# Fitting a nanobody to a bacterial acyl dehydratase

The nanobody studied here covers a patch of loops and helical segments on a bacterial acyl dehydratase, where hydrophobic side chains lie among polar groups and exposed backbone.

Target sequence: MARPVLADLSVGAVVATGAVELDRARLVRYAGASGDFNPIHWDESFATGVGLPDVIAHGMLTMGSVVGVVADWAGDPGAVVAYQTRFTKPVPVPRDGTAVVEVSAAVGAIDADAGTVRVDLTVTHEGGKVLGRSQATVRLS

Starting nanobody: QLQLVESGGGLVQAGGSMRLSCAASRNIFESLVGWHRQAPGKQRELVAKILTGVIKYADSVKGRFTISRDNTKNTVYLQMNSLKVEDTAVYYCAAEDWQVRKDYWGQGTQVTVSS

Predicted complex (target, then binder):
Amino acid sequence: MARPVLADLSVGAVVATGAVELDRARLVRYAGASGDFNPIHWDESFATGVGLPDVIAHGMLTMGSVVGVVADWAGDPGAVVAYQTRFTKPVPVPRDGTAVVEVSAAVGAIDADAGTVRVDLTVTHEGGKVLGRSQATVRLS
Amino acid sequence: QLQLVESGGGLVQAGGSMRLSCAASRNIFESLVGWHRQAPGKQRELVAKILTGVIKYADSVKGRFTISRDNTKNTVYLQMNSLKVEDTAVYYCAAEDWQVRKDYWGQGTQVTVSS
């Protein structure tokens, strides 16, 4: 599998795009795997009653799925050595169908001495950012 | 167990600004976190609350106060601008944990706005 070469990268260039699809069944599986049974992730009446637009995806599930786009681009999941983000908006997940989270990753900074690149992610749902200051550090050398 | 510790209170002149911090002992980003205040002789009232990215403010503070969160520090902030004498109160941080059905409160921090 071909891996990106640090010398071929330029600041500002988009290096990866992707879409993450989240549905209610995936939230149920994640709740079981993670132990996170907060009712905002599975109880419609509770979620809307506390002011949310619907049941919402676990923030950690969204974050982990989004990082996968960068890991796929890097060709090695172990190349992603750091990731940070802020949560800004919930991702409502409809009873029937999916929520689609769109990801665009661009080069934000290159550290040739460390052999790393910082990739800045734009992460949106229905045209609005759901993650802010979303940055992954990828080791390429 | 969740512990909440408020900081940043004190004395400020009317028209001034102040930032309160609420440090949590563990991750709270999918908990309902809010700031409440209680002025002398009055009942405690909600000031602002945040749940994930959904924010609500009391009408009396809209446009002047901003609630925000730093997930890396497990900290919720209340930025208070254009302070008025009527903003004088003890400010409390509170968090609701619906998985364990418990509410948690800090000890409060005094904010005094002088004319």

All structures and verdicts on binding come from computer predictions, and none is measured. Residues are numbered sequentially along each chain, without an antibody numbering scheme. Each round makes one mutation in the binder and compares the result with the reference, the best design so far.

## The CDR2 and CDR3 contacts

Q: Round 1 changes Leu51 to Tyr in CDR2, where the leucine rests against the target's Leu52. The claim is that variant and reference are predicted to bind about equally. True or false?

A: False; predicted binding is far worse, and Leu51 stays. The variant cannot be placed on the target with confidence. A long, rigid ring ending in a hydroxyl may fit poorly in the space leucine fills.

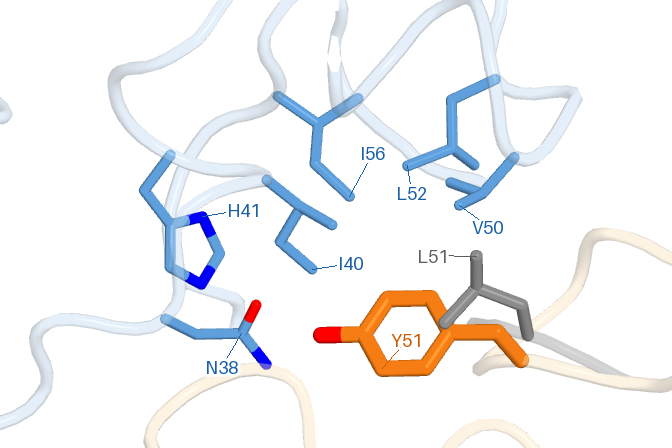
Leu51 to Tyr, with the old side chain grey, the new one orange, and target residues including Ile40, Val50 and Leu52 blue. In every panel, a dashed line is a polar contact in that particular model; the discussion ignores those that don't recur across predictions.

Q: In CDR3, Gln99 hydrogen-bonds to the target backbone at Gly35, Phe37 and Asn38, and also lies against Phe37. What is the expected outcome of Gln99 to Ala?

A: Probably improved binding, so this variant becomes the reference. Ala99 simply touches the target's Asn38. The contacts alone do not explain the gain, though holding a flexible, polar glutamine here may cost more than its hydrogen bonds repay.

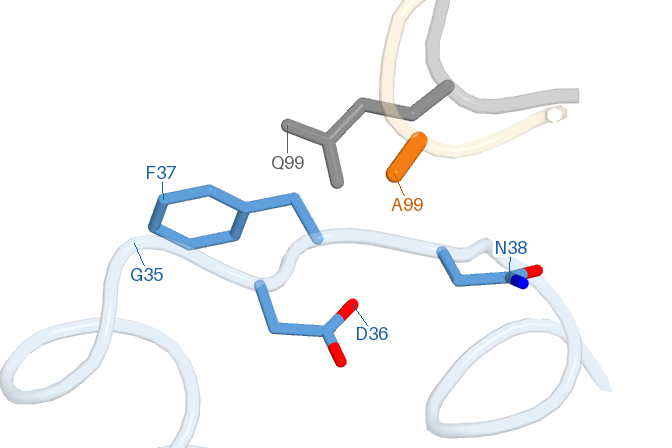
Gln99 to Ala, beside target residues Gly35, Asp36, Phe37 and Asn38.

## The polar site under CDR1 and its hydrophobic neighbours

Q: Glu30 in CDR1 hydrogen-bonds to the target's His41 and Gly59 backbone, makes a backbone hydrogen bond with Asn38, and touches Ile40. It also lies near the target's Asp36, another negative charge. Would Glu30 to Asp be an upgrade?

A: No, it is a large predicted downgrade. Asp30 keeps the Asn38 bond and touches Ile40 and His41, but the hydrogen bonds to His41 and Gly59 are gone. Aspartate has the same charge on a chain one carbon shorter, so reach seems to matter.

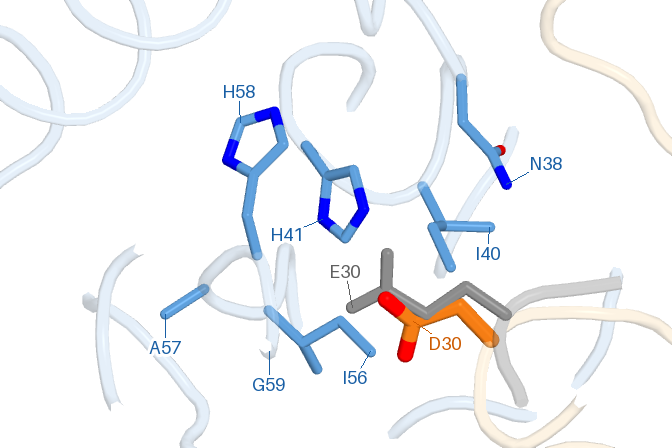
Glu30 to Asp, with target residues including Asn38, Ile40, His41 and Gly59.

Q: In the current reference, the binder's Leu51 meets both Val50 and Leu52 of the target. Does Leu51 to Asp favour binding or disfavour it?

A: The prediction is that it disfavours binding. The nanobody adopts a different pose, in which Asp51 forms a salt bridge with the target's Arg86. A carboxylate probably suits the original hydrophobic spot poorly, and the new arrangement does not appear to compensate.

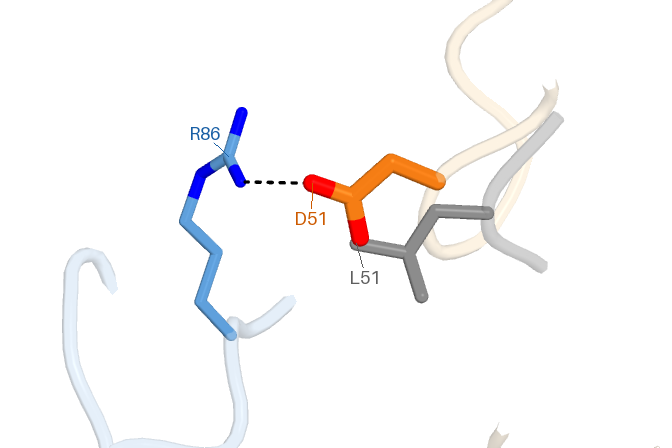
Leu51 to Asp and target Arg86, with the old binder laid onto the new pose.

Q: Trp98 in CDR3 lies across the target's Asn38, Pro39, Ile40, Phe46 and Val50. True or false: Trp98 to Ser changes binding very little.

A: False; modelled binding deteriorates sharply, and no reliable pose emerges. A small, polar serine cannot cover this mostly hydrophobic surface as the broad indole ring does, so the mutation likely removes an anchor.

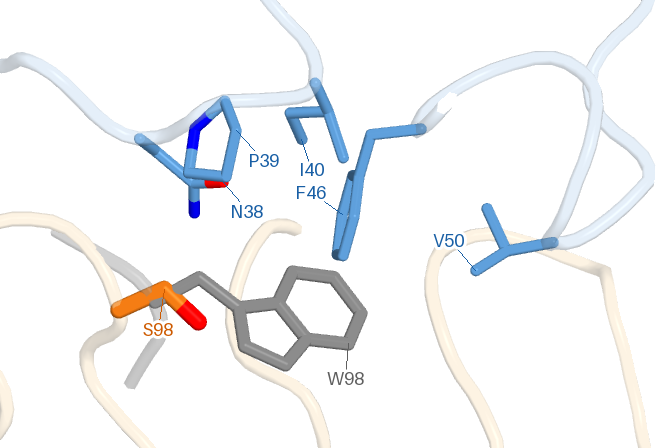
Trp98 to Ser, facing target residues Asn38, Pro39, Ile40, Phe46 and Val50.

Q: Round 6 changes Leu51 to Trp, at the contact with the target's Val50 and Leu52. Does the variant lose affinity?

A: Yes, much of the predicted affinity is lost, and the binder's placement becomes uncertain. Together with the tyrosine result, this suggests that the site has too little room for a large ring, even a hydrophobic one.

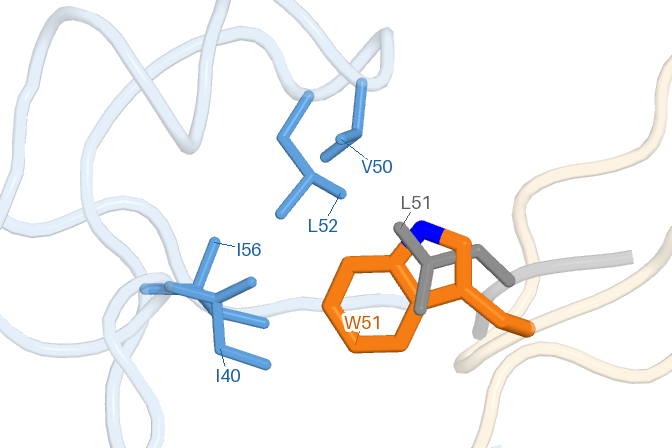
Leu51 to Trp, near target residues Ile40, Val50, Leu52 and Ile56.

Q: Glu30 to Ser replaces the binder side chain that hydrogen-bonds to the target's His41 and Gly59. Is it true that this variant should bind about as well as the reference?

A: No; it is predicted to bind far worse, with no dependable pose. Serine removes the like charge near the target's Asp36, but it is probably too short to reach glutamate's partners. Those bonds seem to outweigh any repulsion.

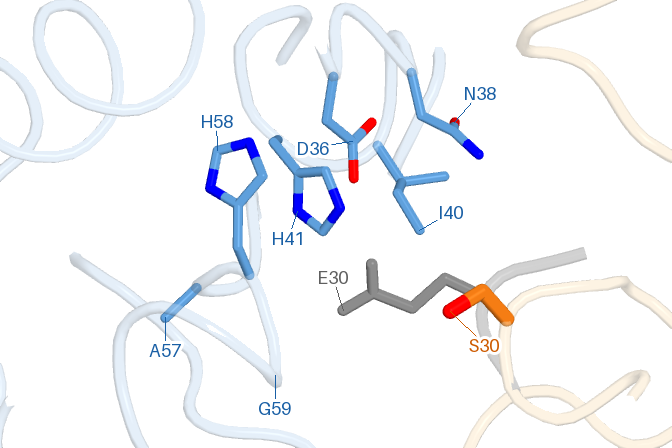
Glu30 to Ser, with target residues including Asp36, His41 and Gly59.

## Contacts along the target's loops

Q: The binder's Ala99 sits against the target's Asn38. What outcome is expected from Ala99 to Leu?

A: Probably diminished binding. Leu99 touches the target's Phe37 instead of Asn38, and over in CDR2, Val54 loses contact with the target's Gly51. The bulkier side chain may nudge the whole nanobody out of position.

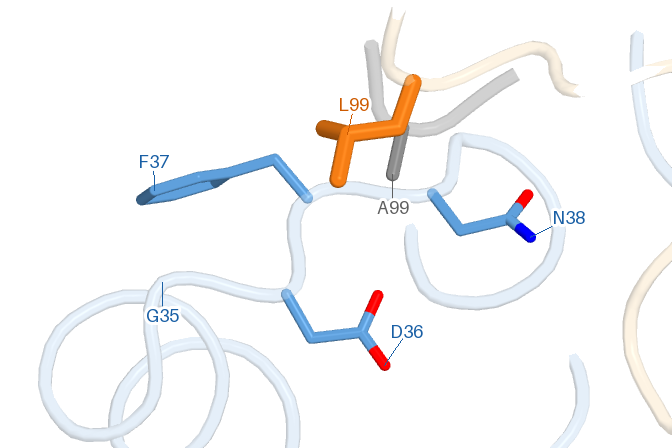
Ala99 to Leu, alongside target residues Gly35, Asp36, Phe37 and Asn38.

Q: Thr52 in CDR2 leans on the target's Pro90. Suppose the mutation is Thr52 to Ser. Is that an upgrade?

A: No, it is computed to be a downgrade. Ser52 only grazes the target's Ile56 and Pro90. Serine keeps the hydroxyl but lacks the methyl group, which presumably provides useful packing against the proline ring.

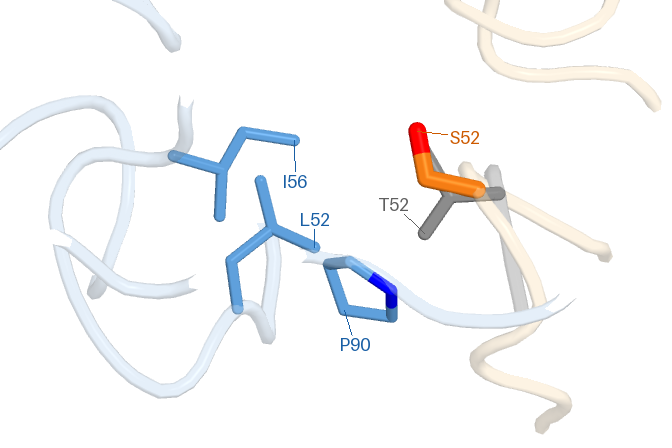
Thr52 to Ser, among target residues Leu52, Ile56 and Pro90.

Q: Round 10 changes Ala99 to Asp, where the alanine meets the target's Asn38. Is binding favoured or disfavoured?

A: Strongly disfavoured, according to the prediction, which gives no trustworthy pose. A negative charge here would probably face the target's Asp36 and backbone carbonyls, shedding water without gaining a good partner.

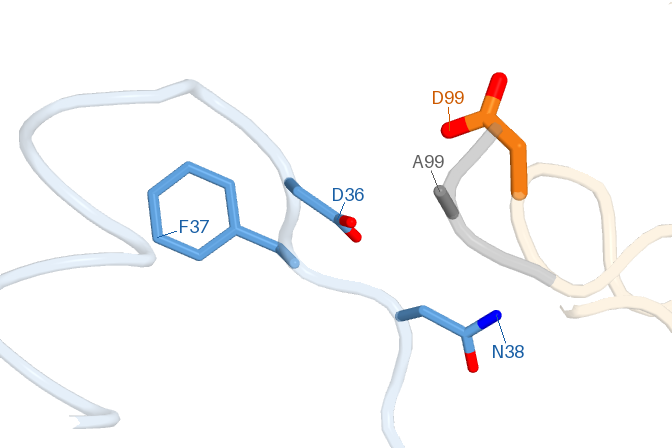
Ala99 to Asp, next to target residues Asp36, Phe37 and Asn38.

Q: Val54 in CDR2 contacts the target's Gly51 and Leu52. True or false: Val54 to Arg makes little difference compared with the reference.

A: False; predicted binding deteriorates. Arg54 keeps both contacts and adds a hydrogen bond to the Gly51 backbone, so the contacts leave the decline unexplained. Restraining a long, charged side chain is one possible cost.

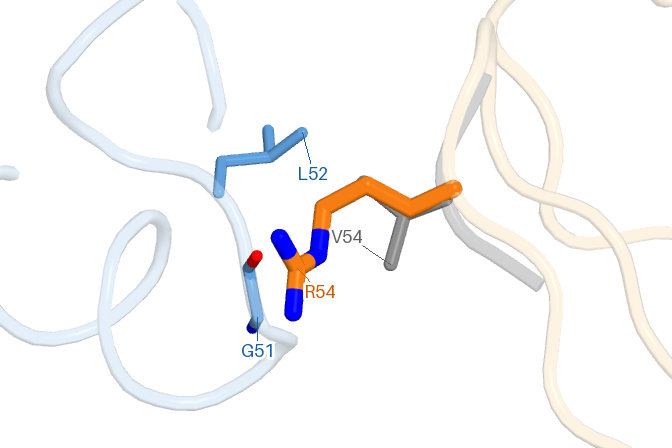
Val54 to Arg, with target residues Gly51 and Leu52.

## CDR1 and CDR2, from target His41 to Pro90

Q: Glu30 to His puts a ring in place of the binder carboxylate that bonds to the target's His41 and Gly59. Is affinity lost?

A: Yes, computed affinity falls steeply, and the variant has no convincing placement. Histidine can form hydrogen bonds, but its ring probably cannot reproduce the geometry of two acceptor oxygens on a flexible arm.

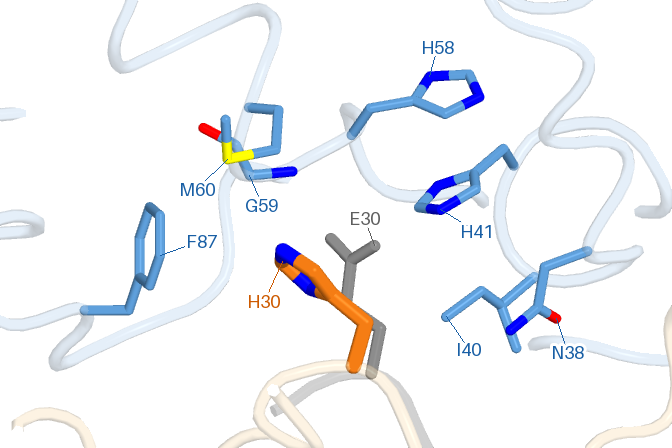
Glu30 to His, laid onto the earlier design's pose, with target residues including His41, His58, Gly59 and Met60.

Q: Phe29 in CDR1 rests on the target's Phe87. The claim is that Phe29 to Trp leaves binding about equal to that of the reference. True or false?

A: False; the variant is predicted to bind better and becomes the reference. Trp29 keeps the Phe87 contact and extends along the target loop to Thr88, Lys89 and Pro90. The larger ring system likely helps by covering more of that loop.

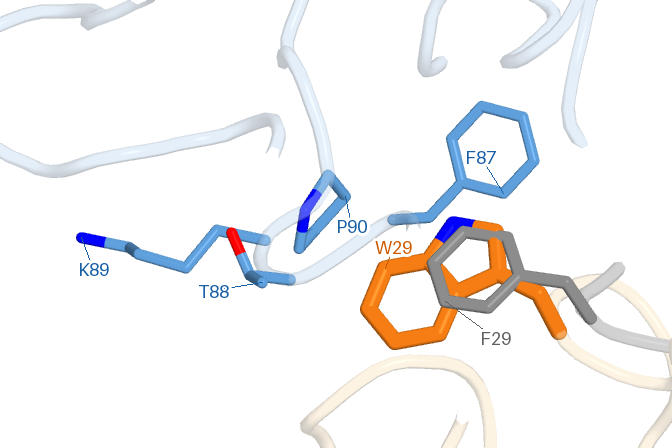
Phe29 to Trp, against target residues Phe87, Thr88, Lys89 and Pro90.

Q: The binder's Leu51 still nestles against the target's Val50 and Leu52. What is the expected effect of Leu51 to Phe?

A: Probably weaker binding. Phe51 keeps both partners and adds the target's Ile40, but the binder's Glu30 loses its packing against target His41. The ring may gain its extra contact by disturbing the neighbouring polar site.

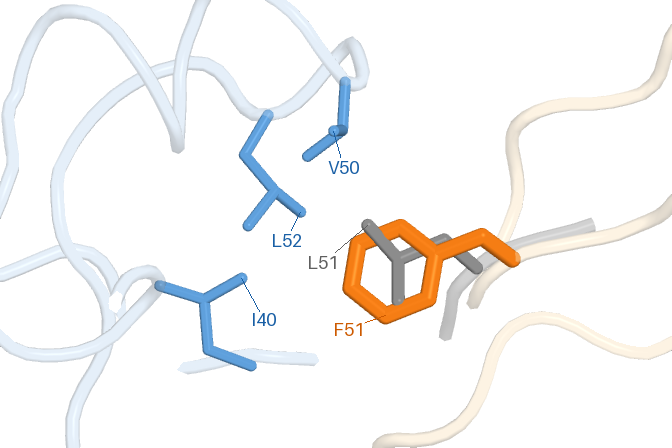
Leu51 to Phe, beside target residues Ile40, Val50 and Leu52.

Q: Gly53 in CDR2 makes no consistent contact with the target. Would swapping Gly53 to Asp be an upgrade?

A: Yes, a predicted upgrade, and it is carried into the reference. Asp53 only brushes the target's Lys89 and Pro90, too lightly to explain the gain. Attraction to the positive lysine or a less flexible CDR2 could contribute, although no salt bridge is seen.

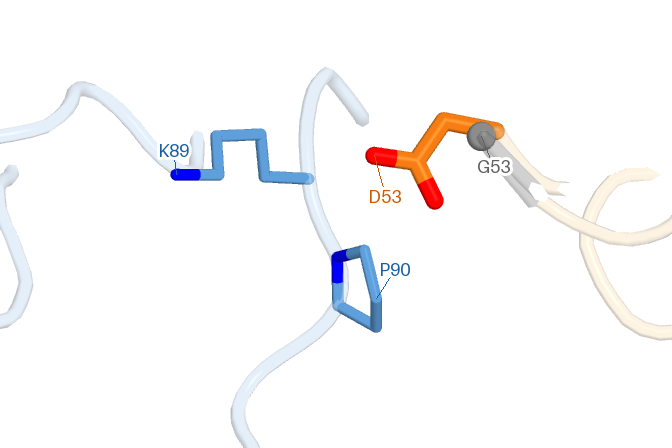
Gly53 to Asp, near target residues Lys89 and Pro90.

Q: The binder's Glu30 touches the target's Ile40 and His41 and retains its hydrogen bonds to Asn38, His41 and Gly59. Does Glu30 to Ile work for binding or against it?

A: Heavily against it in the prediction, which leaves the pose unresolved. Isoleucine's side chain cannot form hydrogen bonds, so it would probably cover polar target groups while leaving them without partners.

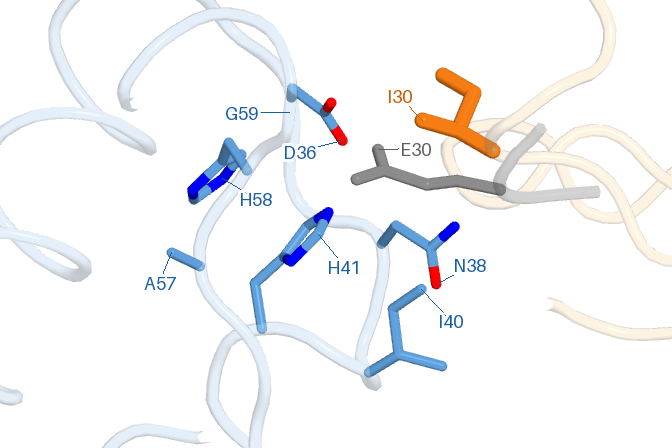
Glu30 to Ile, laid onto the earlier design's pose, with target residues including Asn38, Ile40, His41 and Gly59.

Q: In this reference, the binder's Trp29 spans the target's Phe87, Thr88 and Lys89. True or false: Trp29 to Ile hardly changes binding.

A: False; predicted binding deteriorates greatly, and Trp29 stays. Ile29 reaches only Phe87, and the binder's Glu30 no longer packs against target His41. Across the three residues tried here, a broad aromatic face seems to cover the loop best, and it may also help seat Glu30.

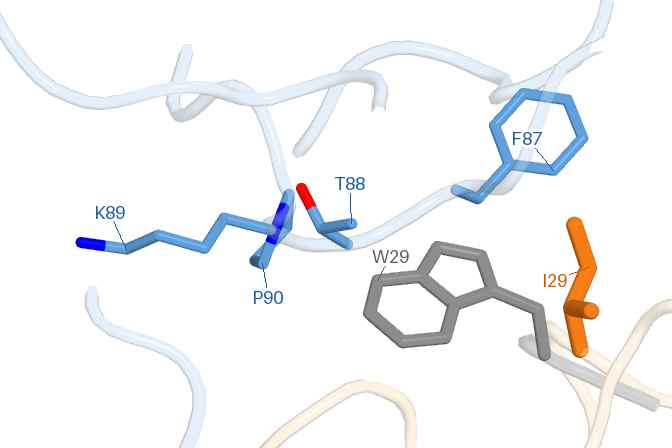
Trp29 to Ile, with target residues Phe87, Thr88, Lys89 and Pro90.

## The whole interface

The best design carries Gln99 to Ala, Phe29 to Trp and Gly53 to Asp. It is predicted to bind far better than the starting nanobody, and its interface is modelled with confidence.

Final sequence: QLQLVESGGGLVQAGGSMRLSCAASRNIWESLVGWHRQAPGKQRELVAKILTDVIKYADSVKGRFTISRDNTKNTVYLQMNSLKVEDTAVYYCAAEDWAVRKDYWGQGTQVTVSS

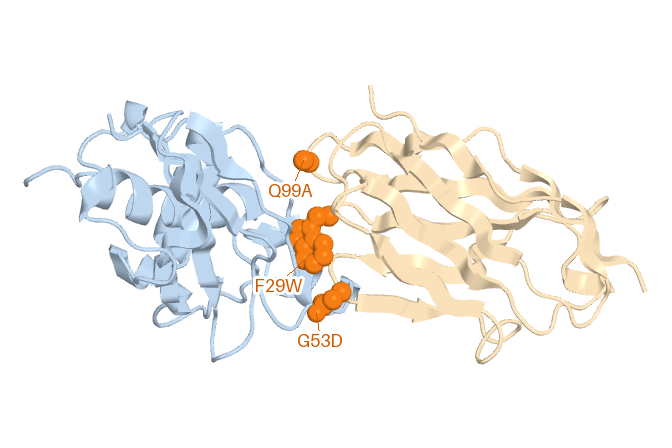
The final complex, with the target pale blue, the binder pale orange, and the side chains that differ from the start as orange spheres.

The predictions favour a binder built around Glu30, Trp98 and Leu51. Position 30 calls for a carboxylate long enough to reach the target's His41 and Gly59 backbone, even with Asp36 nearby; Asp, Ser, His and Ile all fare far worse. At position 98, a broad ring suits the hydrophobic surface of target Pro39, Ile40, Phe46 and Val50, though serine is the only alternative tried. Position 51 does best with a medium-sized aliphatic side chain against target Val50 and Leu52, where aromatic rings and a negative charge are disfavoured.

Around this core, the predictions prefer tryptophan at binder position 29 along the target's Phe87 to Lys89, threonine over serine at 52, aspartate over glycine at 53, and valine over arginine at 54. Position 99 is best kept small and neutral, and aspartate there is especially costly. The binder's framework residues Asn71 and Thr72 meet the target's Phe87 backbone and Arg86 respectively, but their importance is untested.

Extra contacts alone are a poor guide, since Arg54 and Phe51 each add one while lowering predicted binding. The predictions favour added bulk along the target's Phe87 loop, restraint at binder positions 51 and 99, and an undisturbed glutamate between the target's His41 and Gly59.